# Minibinder mutations against the fluoride channel FluC

The target is the fluoride-specific ion channel FluC from Wenzhouxiangella sp. XN24.

Target sequence: MQAASRRDRWPGYLAVAVGSGLGGTLRWSLSGLLADQGGDMPWATVIVNLSGSFLVGAYASLVSPGGPWAHSVPTRLFFMTGFCGGFTTFSMFGLETLGALQVSGWRWAGAYALGSALAWLGAAWAGFALARRAYQGR

Starting binder: NFEQRILDRAGISPAEFLGKEISLNADAADETEDIFKKADEDGDDSFFKVVLYIHFGQGGKLAAFLLEKILNN

Folding the sequences together gives this model.
């Protein structure tokens, strides 16, 4: 029973695993490239979460009902759950916020947490809305 | 690199963290697949359901994993 269920979902598992590996590797590479830019400021996390949120929003609009892309479920799993899931990082955001609370005080930690949450939601919405505008205006 | 500092405190390598992240995301594949299939049947967007599940579900599990490693190191 479990083996048959997992077998039926194997393309989805593989799509997410491969996507997550690619997204996470890219996130790690960007973290290395941005390491010298802001010292303790987590610019890599900010950039990957904003850009990843924008991309997932835009992709979701493009594959939504009425959109121009008809992607299979494994392809959507690869990009949304896999790549964007690995590329964006809620876990590092959480630990960065906790670290800011311990070292820099609650005001900076609150500003980082609230600013990030609002920016993520705005980026996701902007990606969705801009993609929808683009194909509707065609 | 802030991510490296966290991983150093946790006592795990970047490869170990990536492997855990891949595993947690892959574990989410079944539920996310069901969300996409149901959205397709209903003609609805799956966007917000998937975003919420990945951010708060799997991201939270990964954060708890890191915190546990830090506290035990």

Every structure and outcome here comes from computational prediction, not from an experiment.

## Helix 2 and its flanking helices

Variant 1 combines Ala26→Phe and Asp40→Gln, both in binder helix 2, and ranks level with the starting design, which remains the running best. Alanine only grazes target Tyr13 and Val16, whereas the phenyl ring rests against Trp10 and Tyr13. Neutral glutamine gives up the salt bridge to target Arg76. The gain and loss may offset each other, or both may matter little.

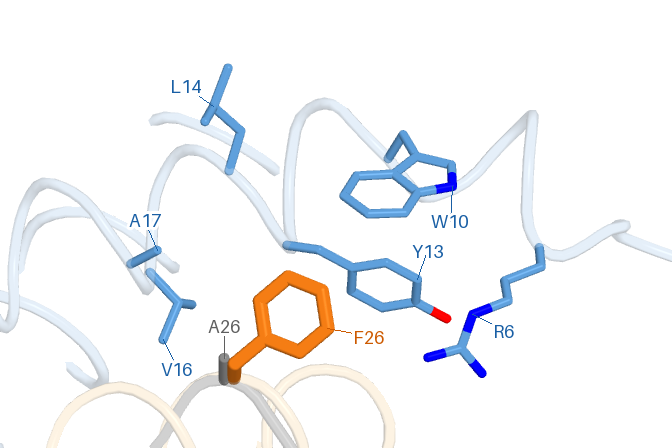
Ala26→Phe near target Trp10, Tyr13 and Val16, with the old side chain gray, the new one orange and target residues blue. Only one of the repeated predictions is pictured each time, with dashes for its possible hydrogen bonds; only those that persist from model to model count as bonds in the text.

Variant 2, with Glu3→Leu in helix 1 and Ile22→Ala in helix 2, is a poorer predicted binder. Glu3 pairs with target Arg27 and lies against Trp28 and Met92, while Ile22 covers target Ala17, Ser20 and Gly21. The mutations remove a charge and a bulky hydrophobic group, but the variant cannot be placed reliably on the target, and neither can be singled out.

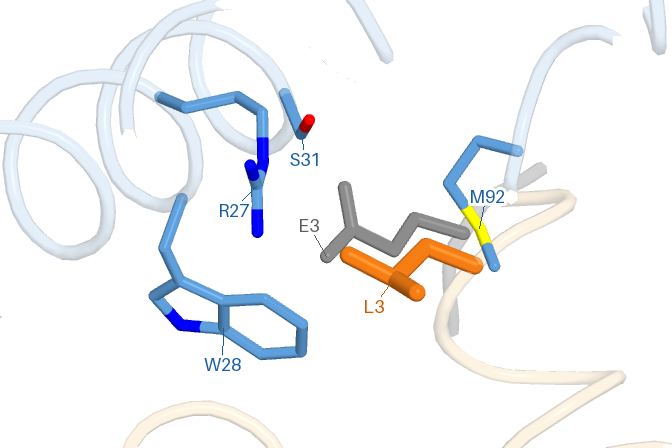
Glu3→Leu with target Arg27, Trp28, Ser31 and Met92.

Ile6→Ala in helix 1 and Asp45→Gly in helix 3 together leave the ranking essentially unchanged in variant 3. Alanine still reaches target Met92 but no longer Leu95, and glycine loses the contact with target Phe128. Binder Phe2 and Asp44 pick up contacts with Met92 and Phe128, respectively, which may compensate. Neither mutation is kept.

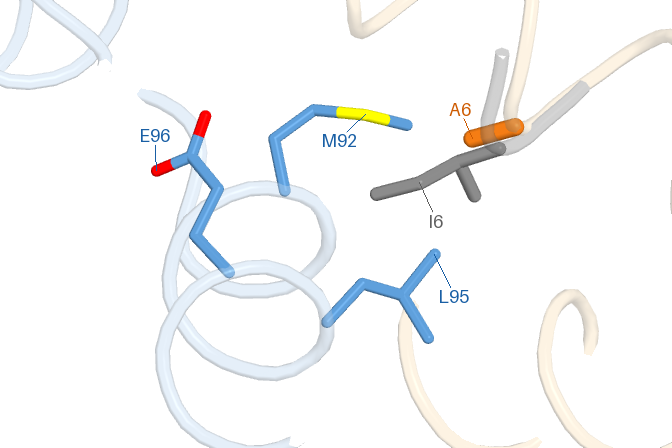
Ile6→Ala beside target Met92, Leu95 and Glu96.

## Around target Arg27, Met80 and Met92

Variant 4, Ile54→Arg in helix 3, is neither favored nor disfavored, and is set aside. Isoleucine sits against target Thr81, while arginine only brushes Met80, Cys84, Gly85 and Thr88. The new charge finds no partner, and the tolerance suggests that the original contact contributes little.

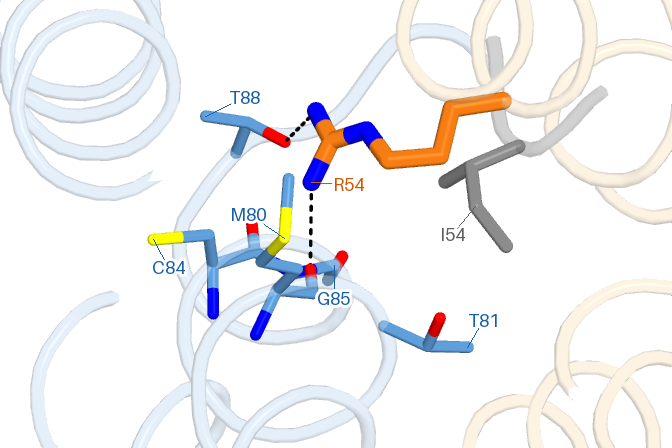
Ile54→Arg near target Met80, Thr81, Cys84, Gly85 and Thr88.

Glu21→Gln in helix 2 gives variant 5 about the same rank as the running best, so glutamate stays. The salt bridge to target Arg27 becomes a hydrogen bond, and the amide also bonds to the backbone of target Gly85 and Gly86. Glutamine can donate hydrogen bonds as well as accept them, which plausibly makes up for the lost charge.

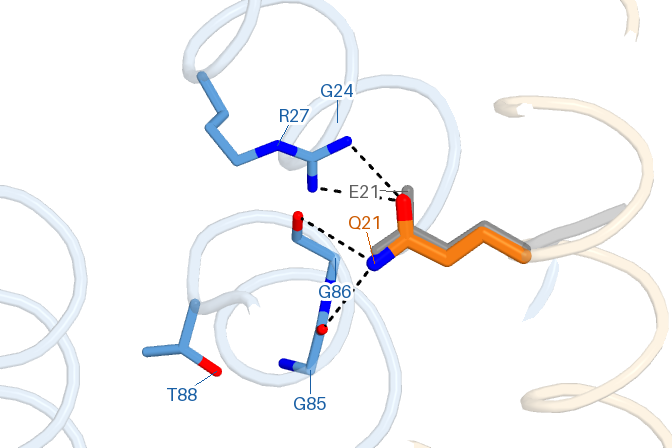
Glu21→Gln with target Arg27, Gly85 and Gly86.

The calculation disfavors variant 6, Phe17→Val in helix 2. Phenylalanine lies against target Met92, a good match between an aromatic ring and a flexible, sulfur-containing side chain. Valine may be too short to fill that space or support the binder's fold, although the predicted complex is too uncertain to show its contacts.

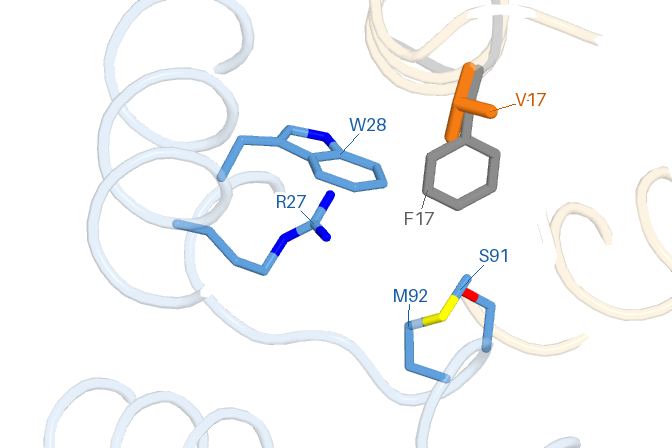
Phe17→Val near target Arg27, Trp28, Ser91 and Met92.

Variant 7 carries Val50→Ile in helix 3 and ranks much as the running best does. Both β-branched side chains touch target Met80. The extra carbon reaches no new partner, and valine is retained.

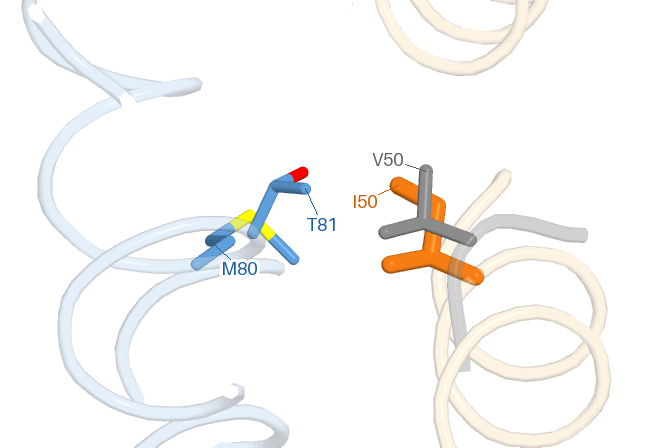
Val50→Ile beside target Met80 and Thr81.

## The target's Tyr13 and Thr81 patches

Ala26→Val in helix 2 makes no appreciable difference in variant 8 and is not adopted. Valine turns alanine's glancing approach into firmer contact with target Tyr13, Val16 and Ala17, but neighboring binder Ala29 loses target Val16. As in variant 1, added bulk here brings no net predicted benefit.

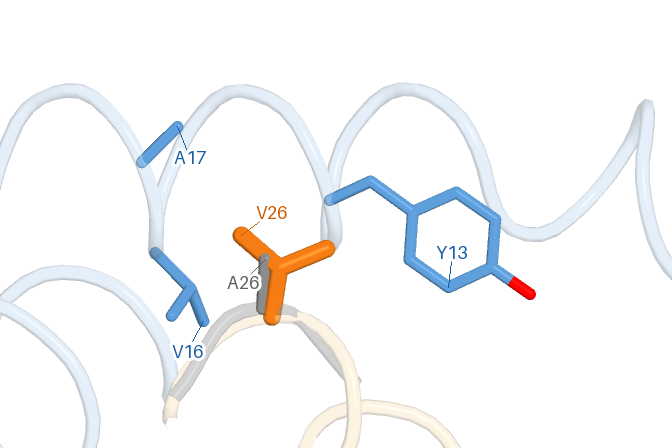
Ala26→Val against target Tyr13, Val16 and Ala17.

Variant 9, Thr32→Ser in helix 2, is a better predicted binder and becomes the running best. Threonine makes packing contacts with target Leu77 and Thr81. Serine gives up Leu77 but forms a hydrogen bond to Thr81, perhaps because its hydroxyl can orient more freely without the methyl group. The gain comes despite the loss of a salt bridge between binder Glu33 and target Arg9.

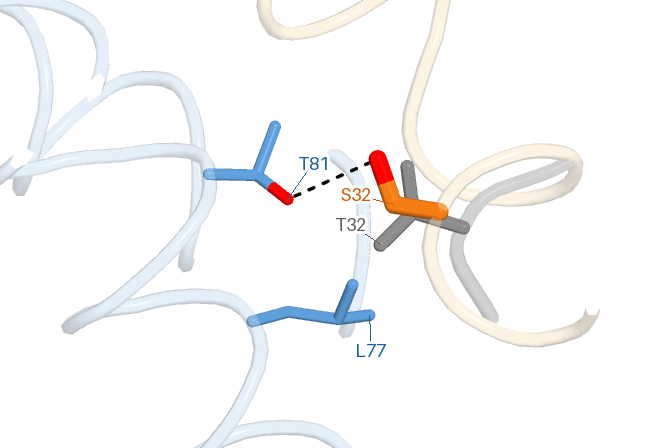
Thr32→Ser with target Leu77 and Thr81.

## The binder's N-terminus and helix 3

Variant 10 pairs Glu3→Asp in helix 1 with Phe56→Tyr in helix 3 and ranks worse. The shorter aspartate hydrogen-bonds to target Ser31, but loses the Arg27 salt bridge and sits near the like charge of target Glu96. Tyrosine keeps phenylalanine's contact with target Phe90. The electrostatics at position 3 offer the likelier explanation, though the two mutations are not separated.

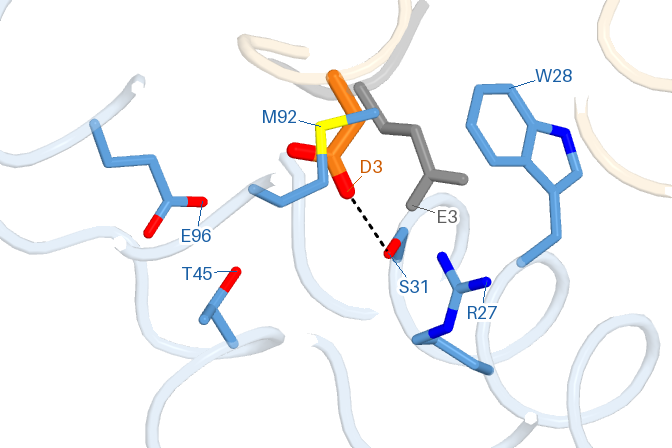
Glu3→Asp among target Arg27, Trp28, Ser31, Met92 and Glu96.

Asn1→Ser, at the binder's N-terminus, is favored by the calculation, making variant 11 the running best. Both small polar residues touch target Ser31, so the contacts do not explain the improvement.

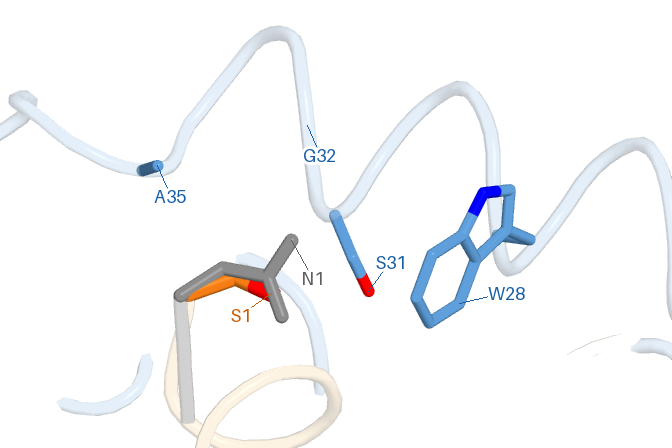
Asn1→Ser near target Trp28, Ser31 and Ala35.

With Ala29→His in helix 2 and Phe47→Tyr in helix 3, variant 12 ranks far worse. Histidine presses against target Gly12 and Tyr13, which alanine barely reaches. Phe47 lies against target Ala124, Trp125 and Phe128, whereas tyrosine moves to Ala60, Val63, Ser64 and Pro65 and hydrogen-bonds to Arg76. Leaving the aromatic patch could be costly, but this variant alone cannot apportion the loss.

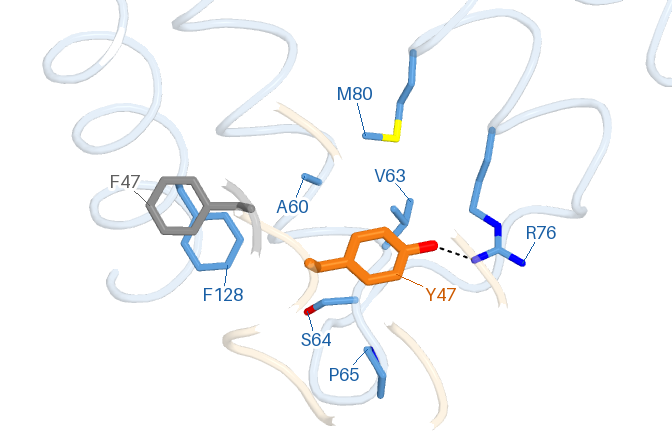
Phe47→Tyr with target Ala60, Val63, Ser64, Pro65, Arg76 and Phe128.

Variant 13, combining Gln4→Ser in helix 1 and Leu62→Thr in helix 3, is a far better predicted binder, and both mutations pass into the running best. Serine preserves glutamine's contact with target Trp28, while threonine largely withdraws from target Ser91, which leucine touched. Elsewhere, binder Asp30 gains a hydrogen bond to target Tyr13, and binder Gln58 gains one to the backbone of target Thr81. The smaller side chains may let the binder seat differently, but neither can be credited alone.

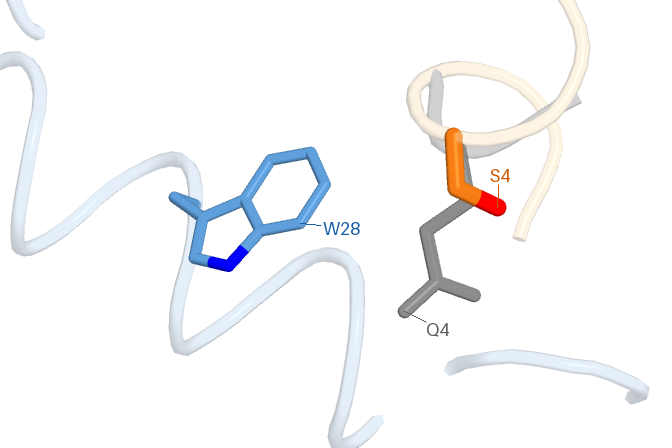
Gln4→Ser beside target Trp28.

Gln58→Arg in helix 3 makes variant 14 a poorer predicted binder. Glutamine touches target Thr81 and hydrogen-bonds to its backbone, while the longer arginine makes equivalent contacts with Gly85 instead. Binder Asp30 also loses its bond to target Tyr13. Glutamine's length and neutral amide appear to suit this site better.

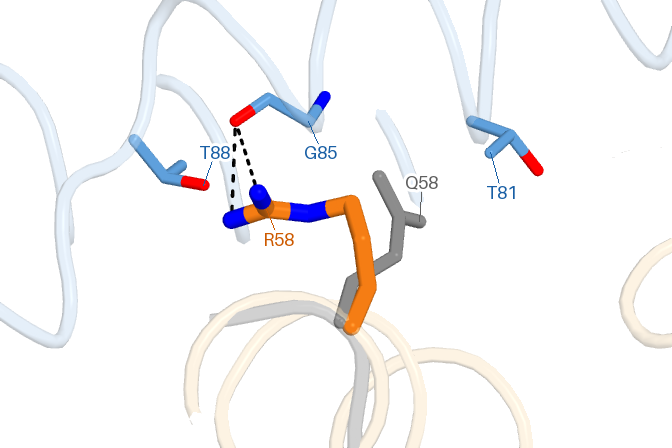
Gln58→Arg near target Thr81, Gly85 and Thr88.

Variant 15 introduces Glu3→Lys and the reversion Ser4→Gln, both in helix 1, and is strongly disfavored. Lysine trades the salt bridge with target Arg27 for bridges to target Asp36 and Glu96, and glutamine fails to maintain serine's contact with target Trp28. Binder Phe2 and Ile6 also lose target Met92. The new charge pairs apparently do not repay the disturbed packing of helix 1, whichever mutation causes it.

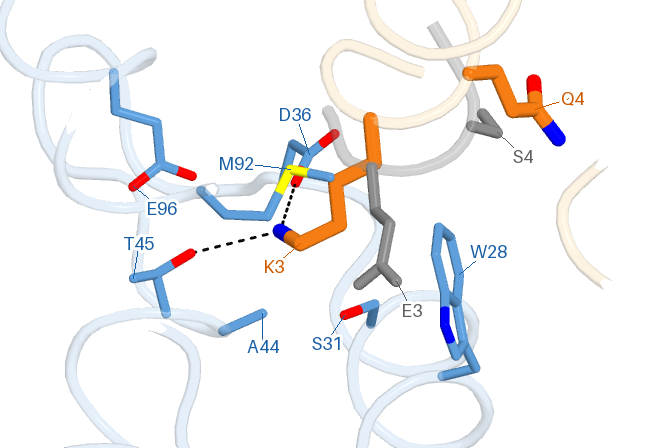
Glu3→Lys and Ser4→Gln with target Trp28, Asp36, Met92 and Glu96.

Variant 16 makes Phe47→Tyr on its own and ranks far worse. The ring again leaves target Ala124, Trp125 and Phe128 for the region around Pro65 and a hydrogen bond to Arg76. Binder Phe2 also shifts away from target Met92 and Leu95. One added hydroxyl thus suffices for a large predicted loss, probably by favoring a polar partner over the hydrophobic patch, and it could account for variant 12 as well.

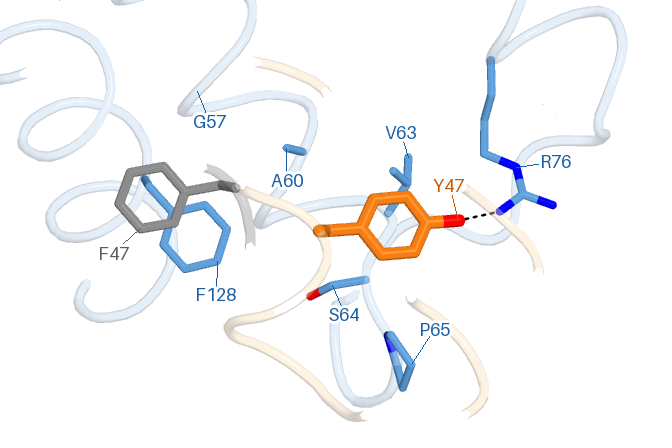
Phe47→Tyr near target Val63, Ser64, Pro65, Arg76 and Phe128.

## Helix 2 near target Gly24 and Trp28

Pro14→Ala in helix 2 leaves variant 17 on a par with the running best, and proline stays. Either residue offers a small nonpolar surface to target Trp28, so the proline ring seems dispensable for this contact.

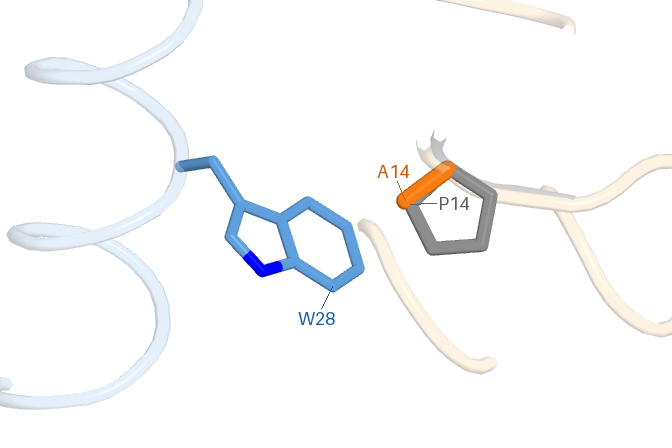
Pro14→Ala against target Trp28.

Variant 18, with Leu18→Glu in helix 2 and Phe56→Met in helix 3, is a much poorer predicted binder. Leucine covers target Gly24, whereas glutamate hydrogen-bonds to the side chain and backbone of Thr25. Methionine retains phenylalanine's contacts with target Phe90 and Trp120. Placing an unpaired charge on a hydrophobic contact is a plausible cause, though the lost aromatic ring may contribute.

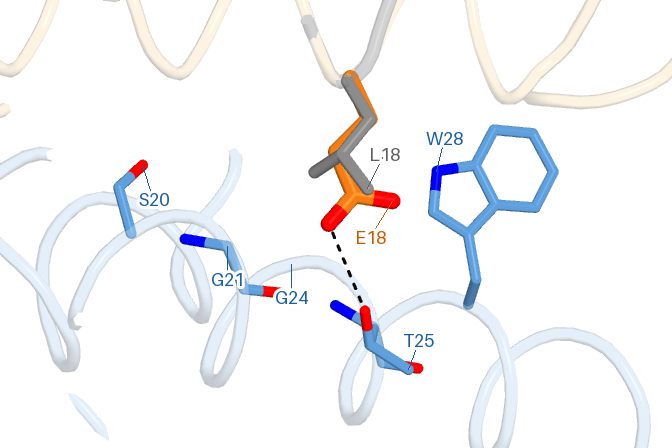
Leu18→Glu with target Gly21, Gly24, Thr25 and Trp28.

## The resulting complex

The overall best is variant 13, which carries Asn1→Ser, Gln4→Ser, Thr32→Ser and Leu62→Thr. It ranks far better than the starting design, and its interface is predicted with confidence.

Final binder: SFESRILDRAGISPAEFLGKEISLNADAADESEDIFKKADEDGDDSFFKVVLYIHFGQGGKTAAFLLEKILNN

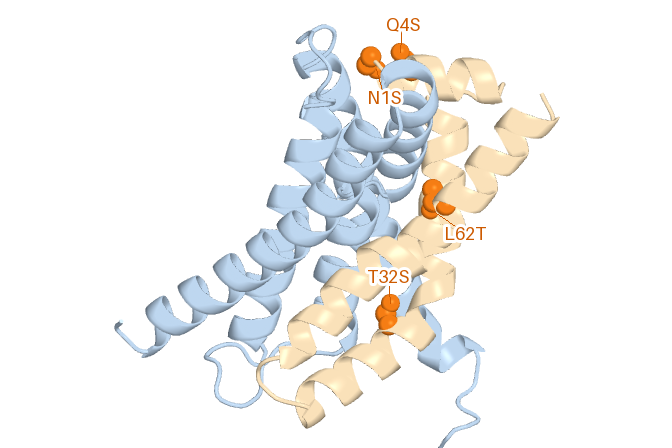
The whole final complex, with the target pale blue, the binder pale orange and the side chains that differ from the start as orange spheres.

## What the target wants from a binder

The predictions favor hydrophobic anchors supported by well-placed polar groups. Single mutations give the clearest support for binder Phe47 against target Ala124, Trp125 and Phe128, and for binder Phe17 against target Met92. They also favor binder Ser32 and Gln58, which both hydrogen-bond to target Thr81, and Ser1, which bonds to target Ser31 in the final model.

Paired mutations give less direct support for binder Glu3, which reaches target Arg27, and for aliphatic Leu18 and Ile22 over the target's small residues from Ala17 to Gly24. Binder Ser4 and Thr62 are favored as a pair. Binder positions 14, 21, 26, 50 and 54 tolerate the substitutions tried without gaining from them.

The calculation argues against a hydroxyl on the ring at binder position 47, valine at 17 and arginine at 58, and more tentatively against replacing Glu3 or putting a charge at 18. Several disfavored variants form new hydrogen bonds or salt bridges, so such bonds appear worth adding only where the existing anchors stay in place.